Interviewer: The target is a glutaredoxin-like protein from Sordariomyceta: MRASSHLLQQACRITLFTRENCGLCTRAKSALSAVWDSRPFEYREVDIVKPEARRWRDLYDFDVPVAHISKTGAPEEDPKLASAAVKLMHRFTPEDVKAKMDAVEATPLKP

The starting binder is: NEKKEKLRKIIRELLKSEDKEYLKKFLKRLGKINGLEKEVEELIKEIEKNEEENQEKIVELIIKIIFENLDDYYIEDLVNIFSERIKEIKEEQ

The two are predicted to dock like this:
């Protein structure tokens, strides 16, 4: 409810780690879509089964869907830094997503 | 019942595979998320003994842990996840 939140319409990037034939992943996409309708974010998907995503599959094979929430200007996702990422796993609601977005947006941007 | 029996068959296949590390990795992750690290560590030790007479006991313990700690939606996805891994293991060998 701060003016800065209003001014940062796409302050967050959400990267969804997902795979085919995943019912929970489908539900996660629905939750993200519901949030996007009122609070747009930069959206990216990573299919962890693809060969180029092997390191992500090593991390998240049993945990998809996983959503990383970061500032739009944050560095590219790096598997070595995944443990420090702000994230949601398995089942999450639109409210869960908004809470993580709030936490990320509350961190001051460095000039 | 049907989902449980399908998962038993898949777990038996994973236990026979050269890559028991995949199943152990899953169990460690499950234990960490659900606060079952000691139970999982003991189960992993039994898996590492690689004694055929204990295989069905191990399968049933894994099934029990899965069905006691994971919801039906995830268990449905888990069947797909494990099945894809079995295909990959066969292709690698």
């Amino acid at each position: 409810m701060r003016a800065s939140s209003h001014l940062l319409q796409q302050a967050c990037r959400i990267t969804l780690f997902t795979r085919e034939n995943c019912g929970l992943c489908t539900r996660a996409k629905s939750a993200l879509s519901a949030v996007w309708d009122s609070r747009p974010f930069e959206y990216r998907e990573v299919d962890i089964v693809k060969p180029e995503a092997r390191r992500w599959r090593d991390l998240y094979d049993f945990d998809v869907p996983v959503a990383h929430i970061s500032k739009t200007g944050a560095p590219e996702e790096d598997p070595k830094l995944a443990s420090a990422a702000v994230k949601l796993m398995h089942r999450f609601t639109p409210e869960d997503v908004k809470a993580k977005m709030d936490a990320v947006e509350a961190t001051p941007l460095k000039p | 019942n049907e989902k449980k029996e399908k998962l038993r068959k898949i777990i038996r296949e994973l236990l026979k595979s050269e890559d028991k590390e995949y199943l152990k990795k899953f169990l460690k992750r499950l234990g960490k998320i659900n606060g079952l690290e000691k139970e999982v560590e003991e189960l992993i030790k039994e898996i590492e003994k690689n004694e055929e007479e204990n295989q069905e006991k191990i399968v049933e313990l894994i099934i029990k842990i899965i069905f006691e700690n994971l919801d039906d939606y995830y268990i449905e996805d888990l069947v797909n996840i494990f099945s894809e891994r079995i295909k990959e293991i066969k292709e690698e060998q």

Designer: Every structure and change in binding here is a prediction, not a measurement.

Interviewer: Round one changes the binder's glutamate 84 to histidine. What happens?

Designer: Glu84 forms a salt bridge with the target's Arg19. The mutant comes out behind in the prediction, with no reliable placement on the target. Losing that charge pair is the likely cost.

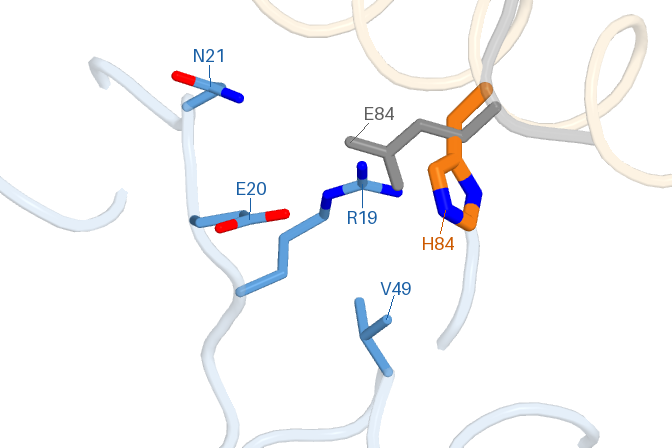
Glutamate 84 to histidine, with the old side chain gray, the new one orange, and target residues including Arg19 and Val49 blue. These views use one predicted model apiece and draw its polar contacts as dashes; a bond that most other predictions lack is treated as absent in the text.

Interviewer: What about tyrosine 73 to aspartate?

Designer: Tyr73, in the binder's fifth helix, rests against the target's Leu24 and Arg27. The prediction puts this variant ahead, and it becomes the parent. Asp73 makes a salt bridge with Arg27, whose positive charge probably suits an acid better than a ring.

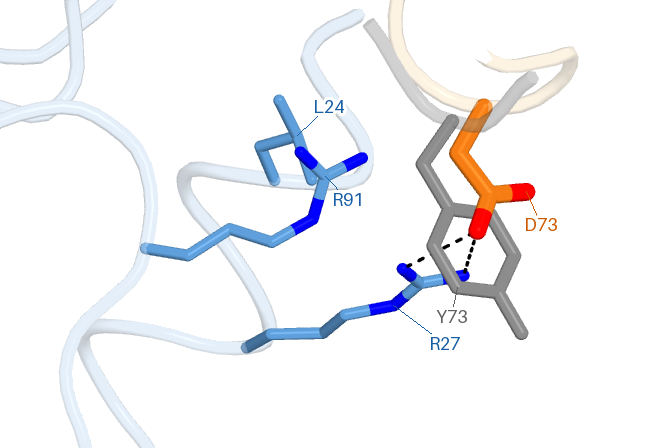
Tyrosine 73 to aspartate, beside the target's Leu24, Arg27 and Arg91.

Interviewer: And aspartate 71 to glutamate?

Designer: Asp71, in a binder loop, pairs with the target's Arg91. This mutation comes out far ahead and is kept. Glu71 preserves the salt bridge and also lies against Arg91, while the binder's Asp73 gains contact with the target's Leu24. The extra carbon plausibly gives the charge a more comfortable reach.

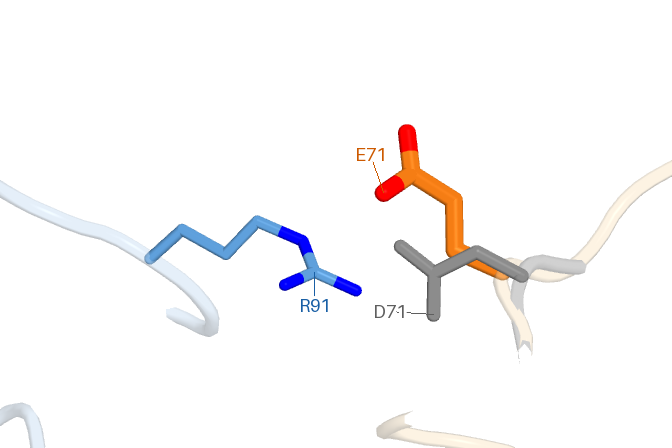
Aspartate 71 to glutamate, beside the target's Arg91.

Interviewer: Round four combines phenylalanine 26 to valine with arginine 29 to tyrosine.

Designer: Both are in the binder's second helix, where Phe26 touches the target's Phe62 and Arg29 forms a salt bridge with its Asp63. The pair falls far behind, without a dependable pose. An aromatic contact and a charge pair are removed together, so I can't divide the blame.

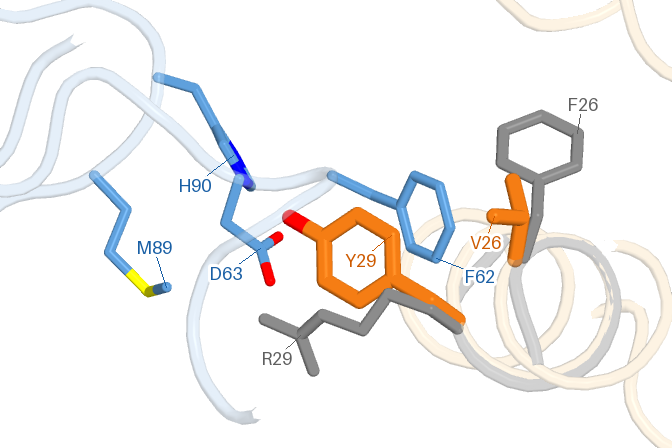
Phenylalanine 26 to valine and arginine 29 to tyrosine, overlaid on the parent's pose near the target's Phe62 and Asp63.

Interviewer: How does glutamate 84 to proline fare?

Designer: In the current parent, Glu84 only grazes the target's Arg19. Proline comes out far behind, and the model cannot settle on a complex. Lacking a backbone amide hydrogen, it probably distorts the fifth helix, which carries much of the interface.

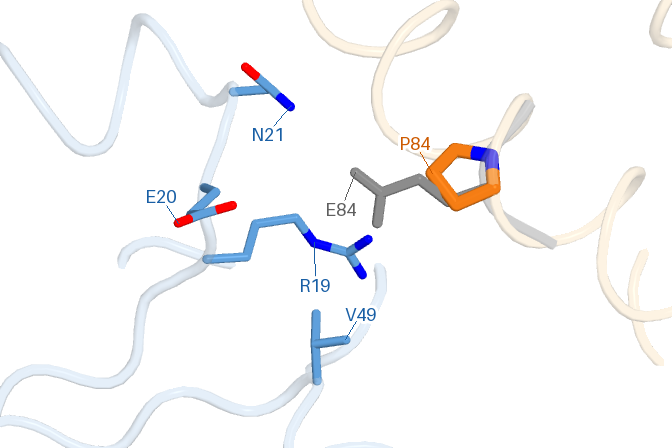
Glutamate 84 to proline, near the target's Arg19 and Val49.

Interviewer: Next is asparagine 50 to glycine.

Designer: Asn50 sits in a binder loop with no lasting target contact. The prediction is about level, so the parent stays. Gly50 makes no steady contact either, which likely explains the indifference.

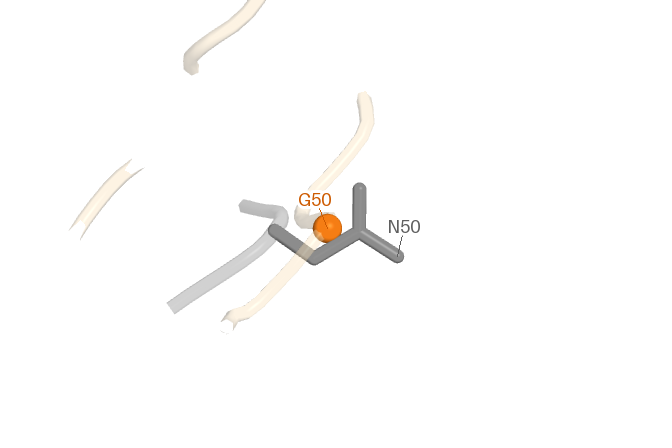
Asparagine 50 to glycine, with no target residue close enough to draw.

Interviewer: What of phenylalanine 26 to serine together with asparagine 80 to serine?

Designer: Phe26 meets the target's Phe62, and Asn80 nestles against the target's Asn21, hydrogen bonding to its backbone. The variant lands far behind, its placement uncertain. Serine may be too small for either job, though this round cannot separate them.

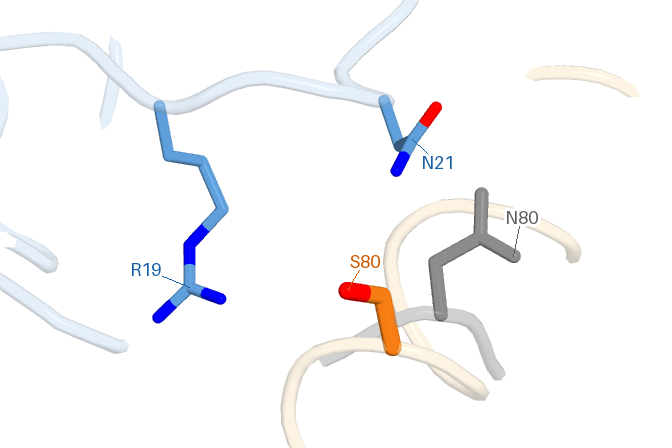
Asparagine 80 to serine, near the target's Arg19 and Asn21.

Interviewer: And phenylalanine 26 to leucine, alone?

Designer: That isolates the ring touching the target's Phe62. Leucine comes out far behind, with no trustworthy pose. Being hydrophobic is apparently not enough; the flat aromatic shape may matter.

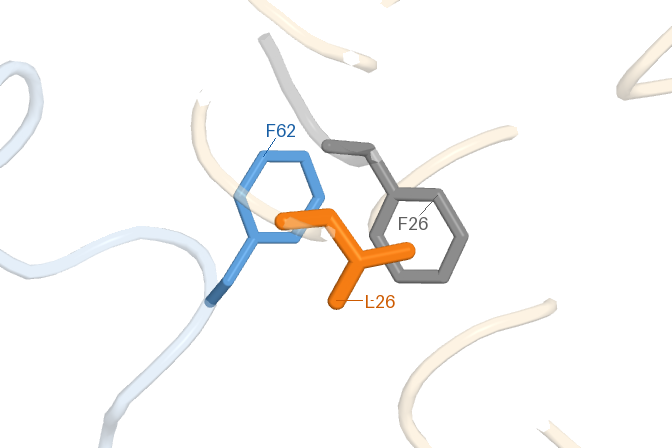
Phenylalanine 26 to leucine, beside the target's Phe62.

Interviewer: Round nine pairs tyrosine 22 to phenylalanine with phenylalanine 26 to leucine.

Designer: In the parent, both rings lean on the target's Phe62. This combination also trails far behind and finds no convincing placement. Leu26 does that alone, so we learn little about Tyr22's hydroxyl.

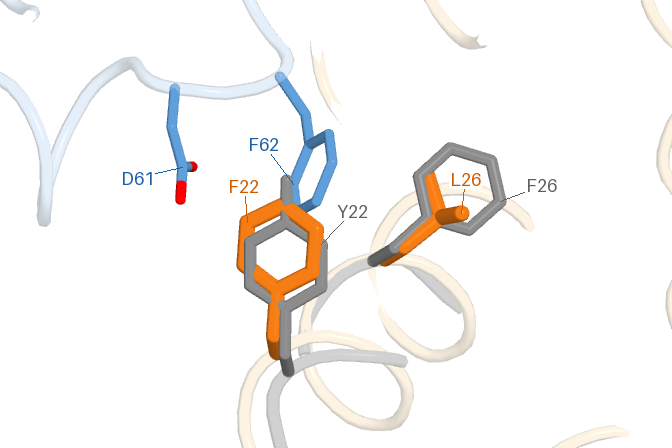
Tyrosine 22 to phenylalanine and phenylalanine 26 to leucine, near the target's Asp61 and Phe62.

Interviewer: Suppose phenylalanine 26 to leucine comes with lysine 32 to glutamate?

Designer: Phe26 contacts the target's Phe62, while Lys32, on the same binder helix, has no steady partner on the target. The prediction leaves the pair far behind. This time Leu26 does reach Phe62, but Glu32 finds no partner and the binder's Asp73 loses the target's Leu24. Merely touching Phe62 seems insufficient.

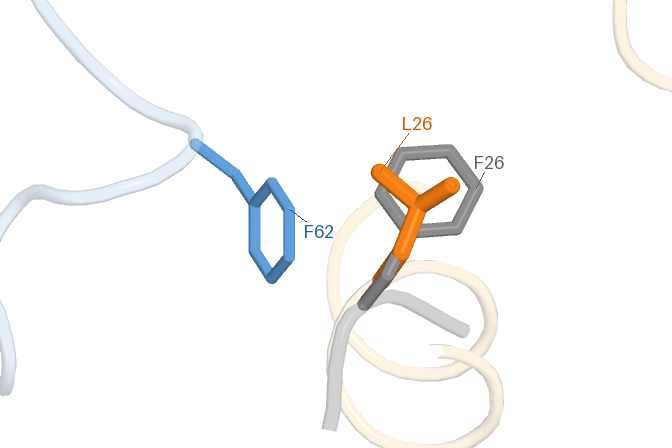
Phenylalanine 26 to leucine, next to the target's Phe62.

Interviewer: Round eleven is glutamate 84 to histidine, now on the parent carrying Glu71 and Asp73.

Designer: Here Glu84 just brushes the target's Arg19. Histidine comes out ahead and is carried forward. It hydrogen bonds to Arg19. In round one the same mutation sacrificed a salt bridge, whereas now there is little to lose, which may explain the reversal.

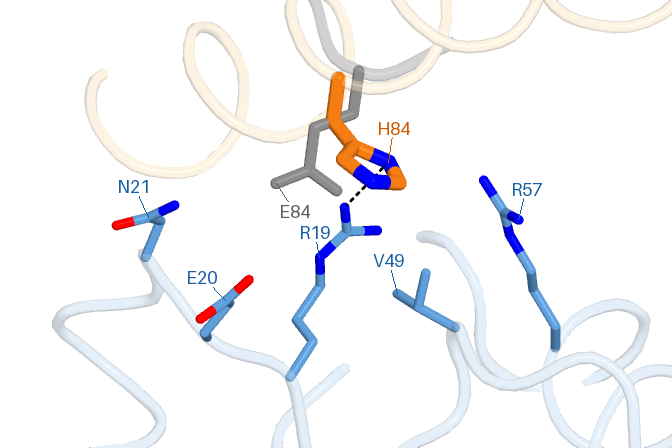
Glutamate 84 to histidine, near the target's Arg19, Val49 and Arg57.

Interviewer: What does isoleucine 81 to valine do?

Designer: Ile81, on the fifth helix, sits against the target's Arg19. Valine comes out roughly even and is not kept. It holds the same contact, so the missing carbon seems to contribute little.

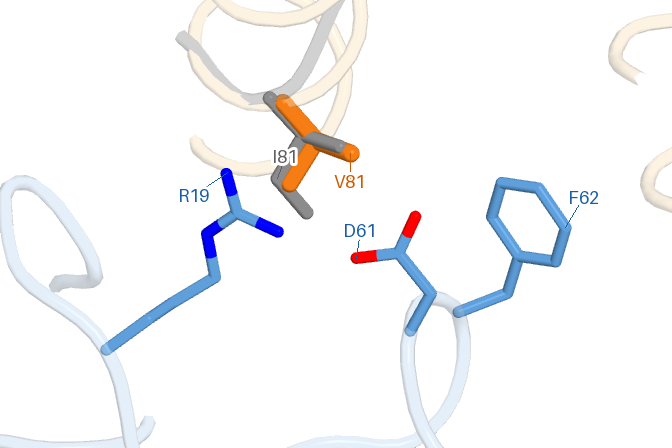
Isoleucine 81 to valine, near the target's Arg19, Asp61 and Phe62.

Interviewer: And phenylalanine 26 to leucine on the parent with His84?

Designer: The ring being replaced is still the partner of the target's Phe62. Again leucine is far behind in the prediction, with no settled pose. His84 apparently cannot make up for the lost ring.

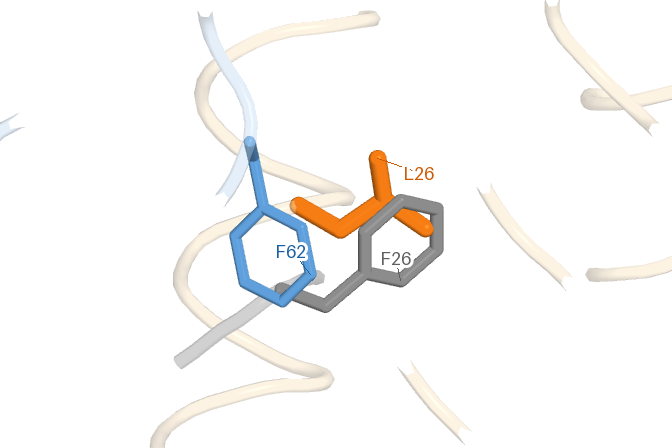
Phenylalanine 26 to leucine, shown with the target's Phe62.

Interviewer: How about glutamate 88 to asparagine?

Designer: Glu88, further along the fifth helix, forms a salt bridge with the target's Arg57. The mutant drops far behind. Shorter and neutral, Asn88 has no stable contact. The binder's Lys25 also loses its hydrogen bond to the backbone of the target's Asp58, and its Asn80 lets go of the target's Asn21. That suggests the salt bridge steadies the wider interface.

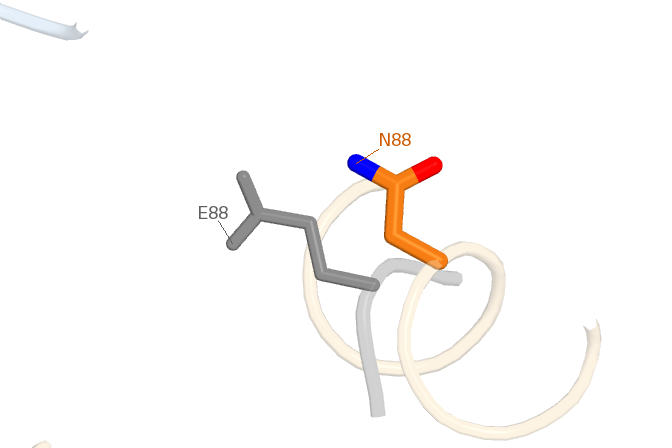
Glutamate 88 to asparagine, with the old binder overlaid on the new pose and no target residue close enough to draw.

Interviewer: Then phenylalanine 26 to tyrosine?

Designer: This adds a hydroxyl to the ring lying against the target's Phe62. It comes out far behind, and no reliable complex emerges. Since smaller side chains also fare badly, I infer a snug, nonpolar site that fits phenylalanine closely.

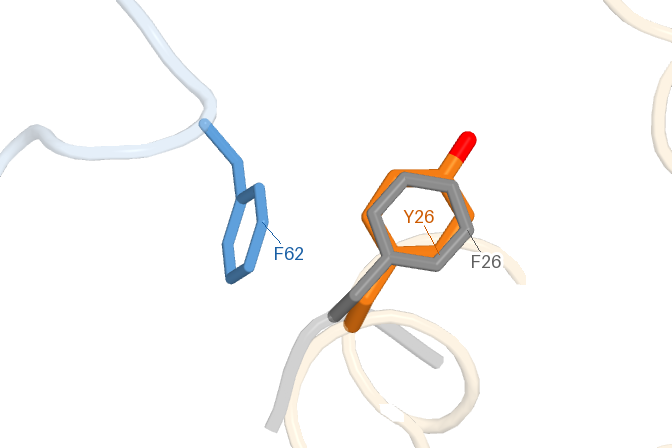
Phenylalanine 26 to tyrosine, beside the target's Phe62.

Interviewer: What about isoleucine 10 to glutamine with isoleucine 33 to leucine?

Designer: Ile10, in the binder's first helix, has no regular target contact, and Ile33, in the second, only skims the target's Asp63 and His90. Together they come out ahead and are kept. Leu33 settles against His90, Gln10 has no steady contact, and the binder's His84 gains the target's Val49. Leucine's different branching may improve the fit, but neither mutation appears alone, so neither can take the credit.

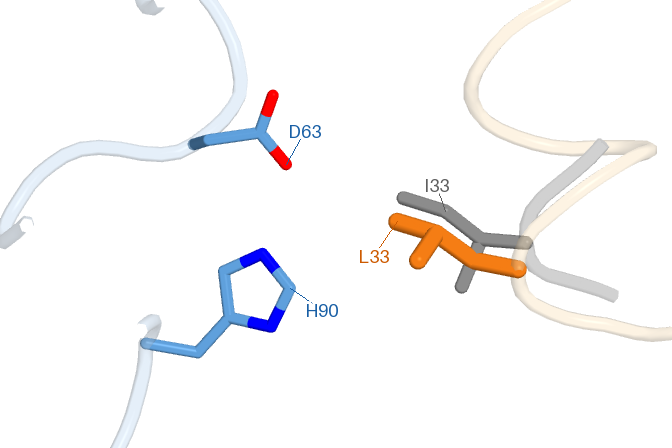
Isoleucine 33 to leucine, near the target's Asp63 and His90.

Interviewer: Which design is best overall?

Designer: That one, which carries Gln10, Leu33, Glu71, Asp73 and His84. It comes out far ahead of the start in the prediction, with a confidently modelled interface: NEKKEKLRKQIRELLKSEDKEYLKKFLKRLGKLNGLEKEVEELIKEIEKNEEENQEKIVELIIKIIFENLEDDYIEDLVNIFSHRIKEIKEEQ

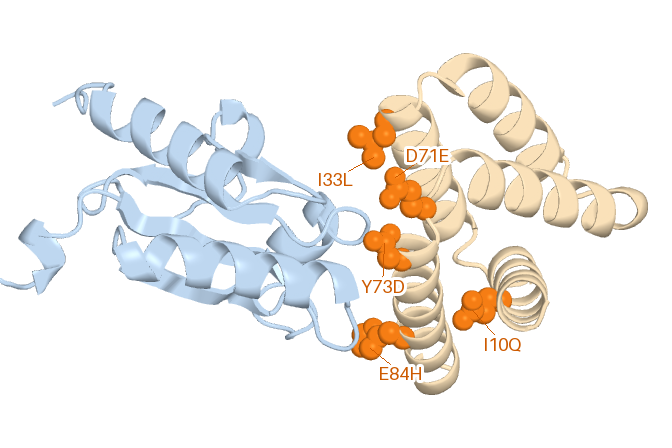
The final complex, with the target pale blue, the binder pale orange, and side chains that differ from the start as orange spheres.

Interviewer: What does this target want from a binder?

Designer: The predictions favor acids facing its arginines: Glu71 for Arg91, Asp73 for Arg27 and, in the final model, Arg91 too, and Glu88 for Arg57. Around the target's Phe62 they favor nonpolar contact, with phenylalanine at binder position 26, supported by Tyr22 and Ile81, where valine also serves. Leu33 rests on the target's His90. His84, favored only once Glu71 and Asp73 are present, ends up touching the target's Val49 and hydrogen bonding to its Arg57.

Other modelled contacts persist, though none is tested alone. The binder's Arg29 pairs with the target's Asp63, and its Lys25, Tyr74, Asp77 and Asn80 hydrogen bond to the target's backbone, at Asp58, Phe62, Gly23 and Leu24, and Asn21 respectively.

The predictions argue against replacing Phe26, even with leucine or tyrosine, against a short, neutral side chain at position 88, and against proline in the fifth helix at position 84.